Shaping a nanobody against a DUF3293 domain-containing protein

This site on a DUF3293 domain-containing protein from Actinomycetes poses a mixed chemical problem. Aromatic and aliphatic side chains lie among acids, arginines and exposed backbone, so a binder has to cover nonpolar surface without stranding polar groups away from water or a partner.

Target sequence: MAHEHSDFQWTASSTLAQCTQGDYPWQHYLQTAVEFEGDRQAGTVWPVDCGEIGCEQPPLGPLHIITTVQPDSNPTSAENLARMAVLDHELQTAGIASITAIGVSFDGTHREESRAVFGLDDGQARALGLRFGQVAIFGWRGPRWSLLACATDRQEHRRWRWESLTTQ

Starting nanobody, numbered sequentially rather than by an antibody scheme: QVQLVESGGGLVQAGGSLRLSCTASGRTDSIRLMAWFRQAPGKEREFLATVSVRGGLAYYMDSVKGRFTISRDKGKNTVYLQMDSLKPEDTAVYYCTATLSSRDGELYWGQGTQVTVSS

Nothing here is measured in a lab: the structures and the effect of each substitution are computational predictions. At the start, the binder's CDR2 lies against target W46, F106 and E163, while CDR1 meets target E35 and W46. CDR3 reaches target G108, T109 and R111.

1. Y59→L, in CDR2, makes no clear difference in silico. The tyrosine hydrogen-bonds to target Q31 and rests against target F106. Leucine keeps the latter contact and meets target W46 and V48, but binder G55 and K65 each lose a polar interaction. The gains may offset the losses, and Y59 stays.

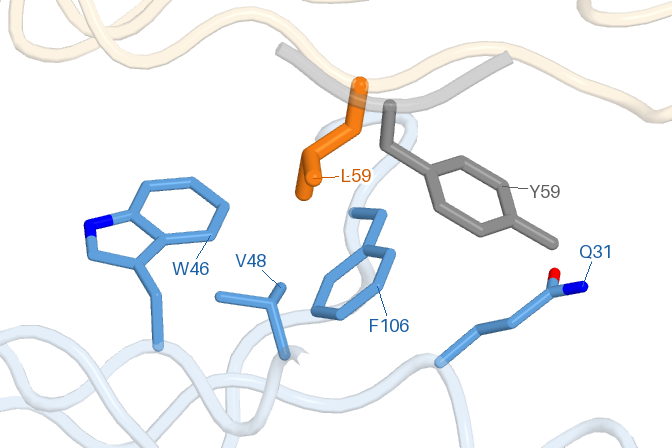
Y59→L beside target Q31, W46, V48 and F106, with the old side chain gray, the new one orange and target residues blue. Throughout, dashed lines are the polar contacts of just the one model drawn; the description keeps to bonds found in a majority of the models.

2. R32→K in CDR1 with G105→R in CDR3 is predicted to bind worse than the starting design. Lysine preserves the salt bridge to target E35, while the new arginine lies against target R111, which glycine only grazes. Repulsion between the arginines is plausible, but this design cannot separate the two substitutions.

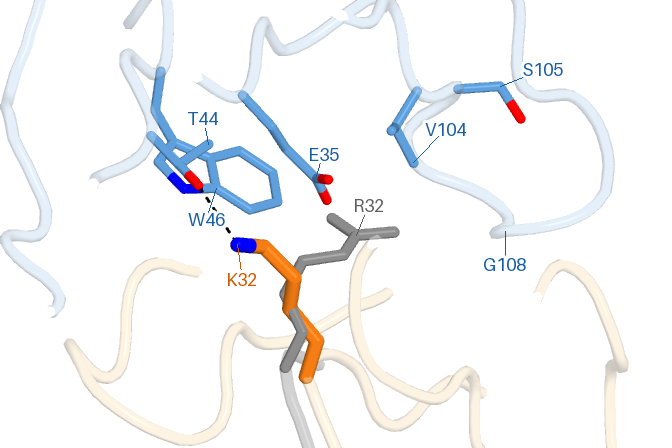
R32→K near target E35, T44, W46 and V104.

3. Pairing R32→N with G105→D also underperforms the start in silico. Asparagine reduces the salt bridge with target E35 to a hydrogen bond, and aspartate forms a new salt bridge with target R111. A complementary charge is therefore no guarantee of a gain, though either substitution could be responsible. Neither is kept.

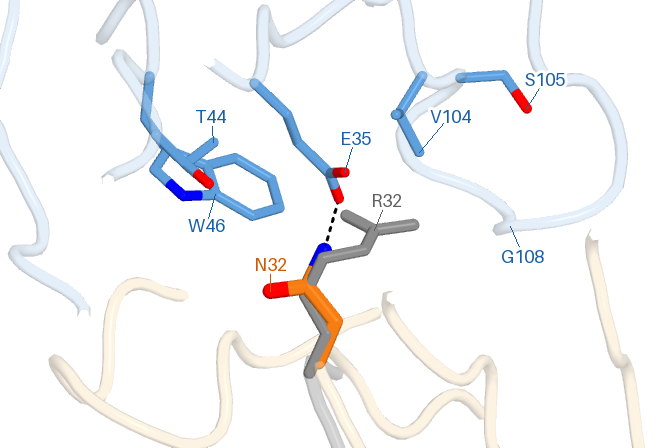
R32→N with target E35, T44, W46 and V104.

4. With L33→K in CDR1, the nanobody is predicted to bind worse. Lysine still touches target W46 and adds a hydrogen bond to the backbone of target S105. However, binder T50 loses its bond to the backbone of target F106, and binder T99 leaves target G108. A charge probably suits this aromatic neighbourhood poorly, and leucine stays.

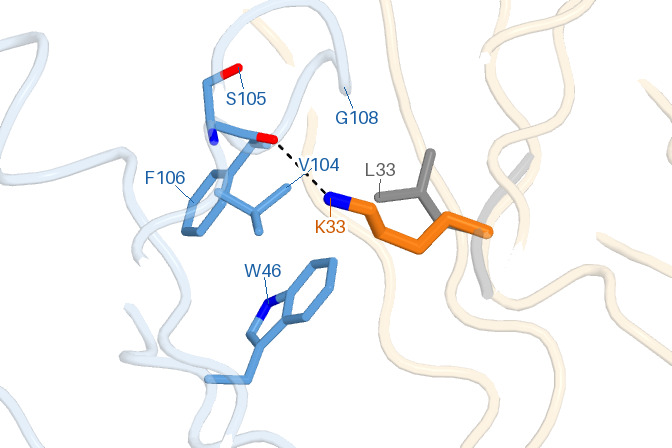
L33→K among target W46, S105, F106 and G108.

5. S52→P, in CDR2, underperforms by a wide margin in silico and is dropped. Serine sits against target W46 and hydrogen-bonds to target E163, whereas proline keeps only the packing. Binder G55 also loses its bond to that glutamate, and binder L57 comes off the tryptophan, suggesting that proline disturbs the loop as well as removing a donor.

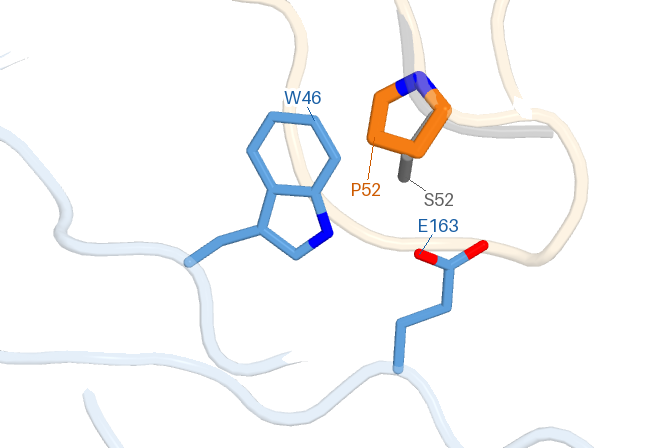
S52→P beside target W46 and E163.

6. R54→K, in CDR2, leaves predicted binding about the same. Both residues lie against target E163 and L165 and hydrogen-bond to the backbone of target S164, although the lysine design lacks a bond from its own backbone to target E163. Either long, basic side chain seems adequate, and R54 remains.

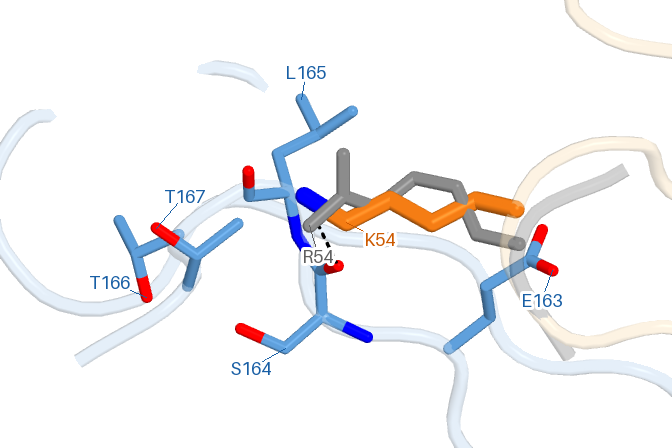
R54→K along target E163, S164 and L165.

7. D104→S, in CDR3, is about neutral in silico. Aspartate and serine both only brush target R111, so there is probably little interaction to gain or lose. The starting sequence is still the best design so far.

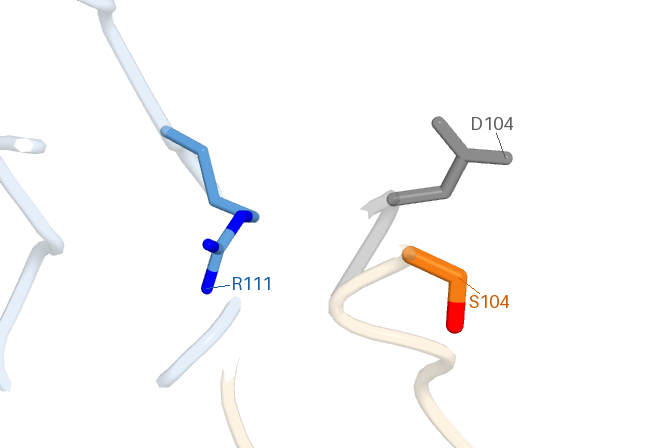
D104→S near target R111.

8. Combining L57→G in CDR2 with T99→I in CDR3 gives a design predicted to bind far worse. Beforehand, the leucine covers target W46 and R161, and the threonine meets target G108. The variant cannot be placed reliably, so its contacts are unknown. Lost packing or crowding by isoleucine could each contribute, and both substitutions are discarded.

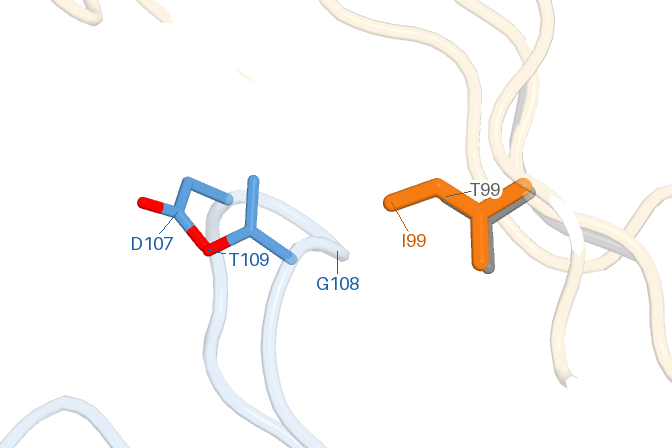
T99→I, with the variant laid onto the earlier design's pose, near target D107, G108 and T109.

9. S102→G with L107→Q, both in CDR3, outperforms the start in silico. Where serine hardly reaches target R111, glycine bonds to it through its backbone. Glutamine trades leucine's contact with target T109 for one with target G108 and a hydrogen bond to the backbone of target D107. Either new bond may help, and the pair carries forward as the best design so far.

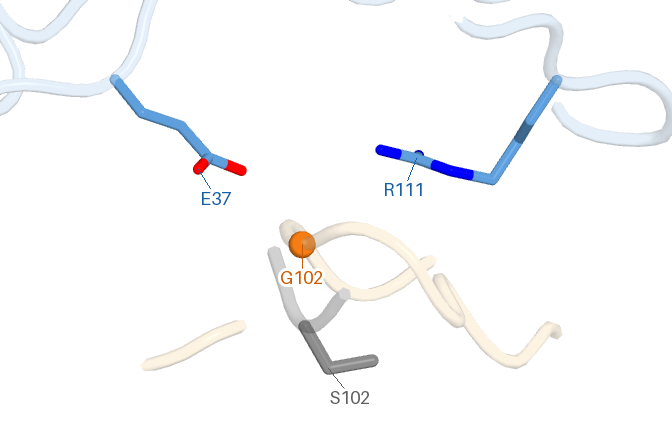
S102→G with target E37 and R111.

10. R54→K, tried on this new background, again performs about level in silico. Here arginine contacts only target L165, while lysine meets target E163 and bonds to the backbone of target S164. The exchange looks even, so arginine is retained.

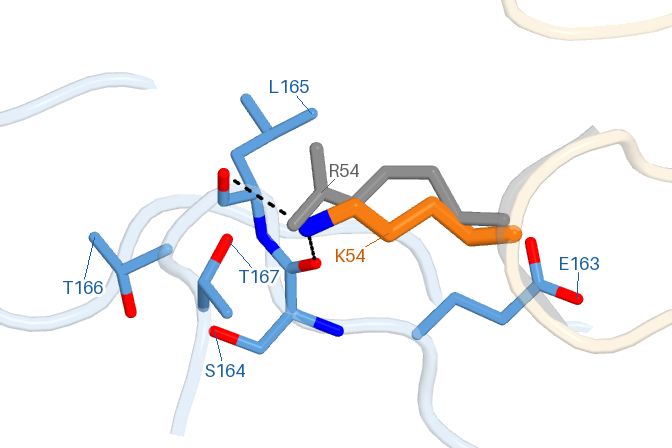
R54→K beside the target stretch from E163 to T167.

11. S52→K is predicted to bind far worse than the best design so far. Lysine keeps contact with target W46 and replaces serine's hydrogen bond to target E163 with a salt bridge, while binder R32 ends up near the like charge of target R111. Taken with the proline result, this suggests that the position needs a small hydrogen-bond donor. Serine stays.

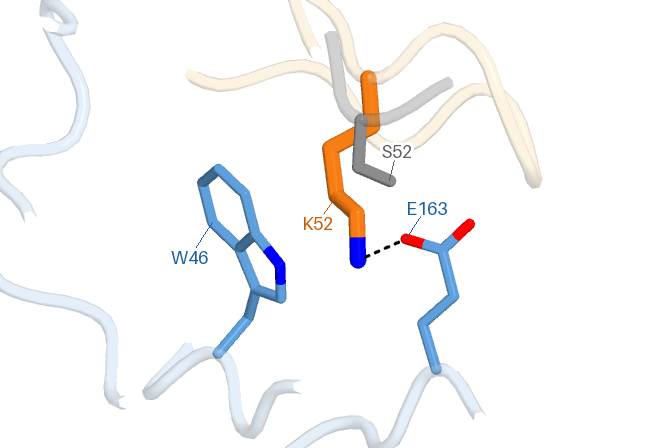
S52→K next to target W46 and E163.

12. L57→I outperforms the best design so far in silico and is carried forward. Both isomers rest on target W46 and R161. Elsewhere, the backbone of binder R54 gains a bond to target E163, and binder Y59 loses its bond to target Q31. Isoleucine's branching may fit better, but the contacts do not clearly explain the gain.

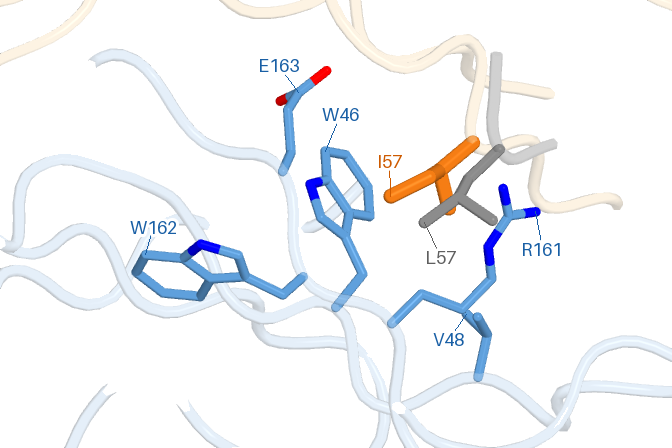
L57→I among target W46, V48, R161 and E163.

13. With R32→L, the design is predicted to bind better and becomes the best design so far. On this background the arginine no longer pairs with target E35 and touches only target L165. Leucine settles against target E35, T44 and V104, while binder Y59 regains its bond to target Q31 and the backbone of binder G105 bonds to target R111. Compact nonpolar packing seems more useful here than an unpaired charge.

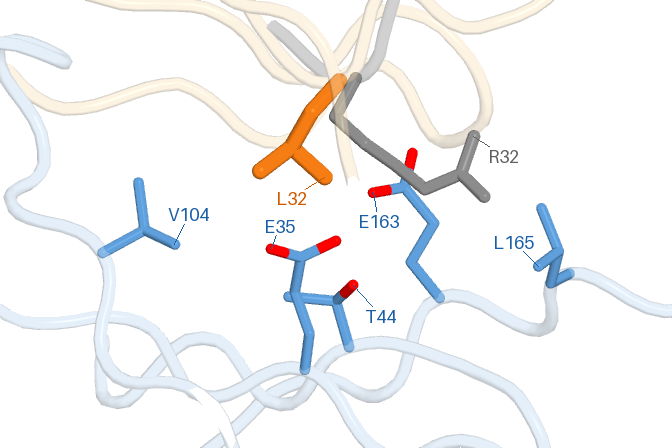
R32→L with target E35, T44, V104 and L165.

14. L33→R underperforms in silico and is not kept. Leucine contacts target W46 and G108, whereas arginine lies on target W46 and V104, forms a salt bridge with target E35 and bonds to the backbone of target S105. Meanwhile, binder L32 leaves target T44 and V104. As with lysine, binder T50 loses its bond to target F106, so a long cation here may cost its neighbours more than it adds.

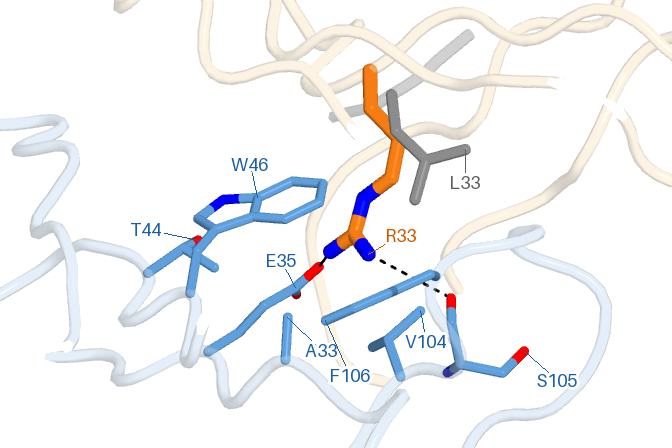
L33→R amid target E35, W46, V104 and S105.

15. Predicted binding hardly moves with S101→G in CDR3. Either residue only skims target E35 and R111, which fits a peripheral role. Binder I57 picks up target V48, and binder R54 loses its bond to target S164. The serine is retained.

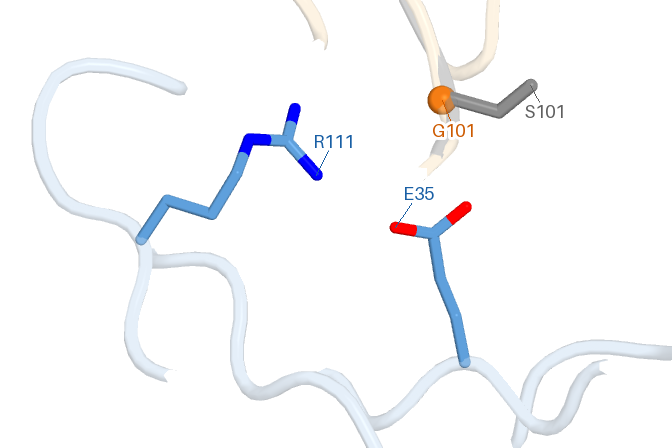
S101→G near target E35 and R111.

16. L33→M in CDR1 with L100→G in CDR3 roughly matches the best design so far in silico. Methionine keeps target W46 and exchanges target G108 for F106. Glycine preserves the bond to target R111, which comes from the binder's backbone and so may not need leucine's side chain. Neither substitution is adopted.

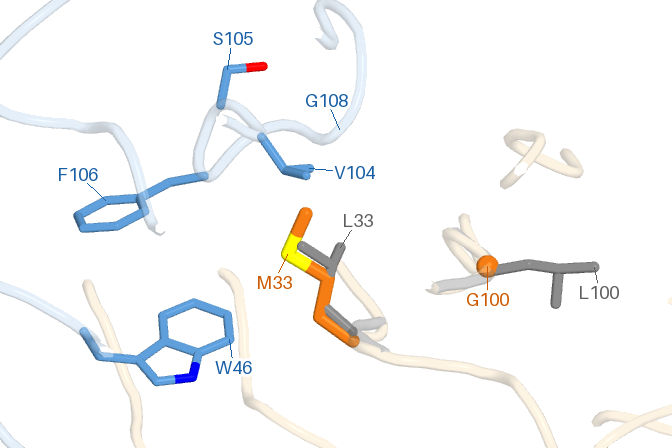
The L33→M, L100→G design near target W46, V104, F106 and G108.

17. L33→F is predicted to bind about equally well. Phenylalanine keeps target W46 and G108 and adds target V104, F106 and D107, while binder K65 gains a salt bridge to target D49. However, binder L32 loses target T44 and V104, and binder R103 loses its salt bridge to target E37. These shifts may cancel out, and leucine stays.

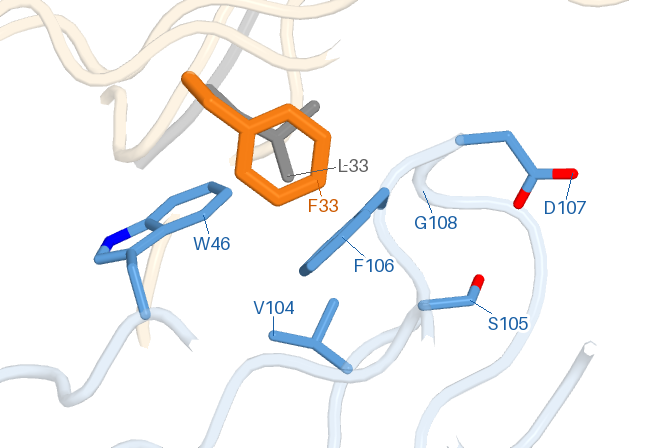
L33→F among target W46, V104, F106, D107 and G108.

The best design overall carries R32→L, L57→I, S102→G and L107→Q. It is predicted to bind far better than the start, with a confidently modelled interface.

Final sequence: QVQLVESGGGLVQAGGSLRLSCTASGRTDSILLMAWFRQAPGKEREFLATVSVRGGIAYYMDSVKGRFTISRDKGKNTVYLQMDSLKPEDTAVYYCTATLSGRDGEQYWGQGTQVTVSS

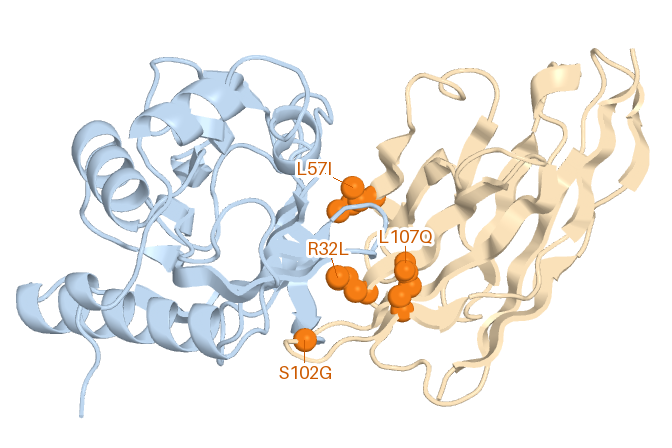
The whole final complex, with the target pale blue, the binder pale orange and side chains that differ from the start as orange spheres.

The predictions favor a binder that surrounds target W46 and F106 with uncharged side chains while offering hydrogen bonds to target E163. Binder position 52 appears especially demanding: a small serine serves both target W46 and E163, and proline or lysine is heavily penalized. Isoleucine is preferred at binder 57, and leucine at binder 32 covers target T44 and V104. Binder 33 accepts leucine or phenylalanine, and probably methionine. Binder F47, T50 and Y59 meet target F106, though only Y59 is varied, with leucine doing about as well.

In CDR3, the predictions favor G102 and Q107 as a pair, in a loop that offers backbone hydrogen bonds to target R111 and a side-chain amide to the backbone of target D107. Binder 54, 101 and 104 tolerate the substitutions tried. The clearest thing to avoid is a long, positively charged side chain at binder 33 or 52, where predicted binding falls even when a new salt bridge forms.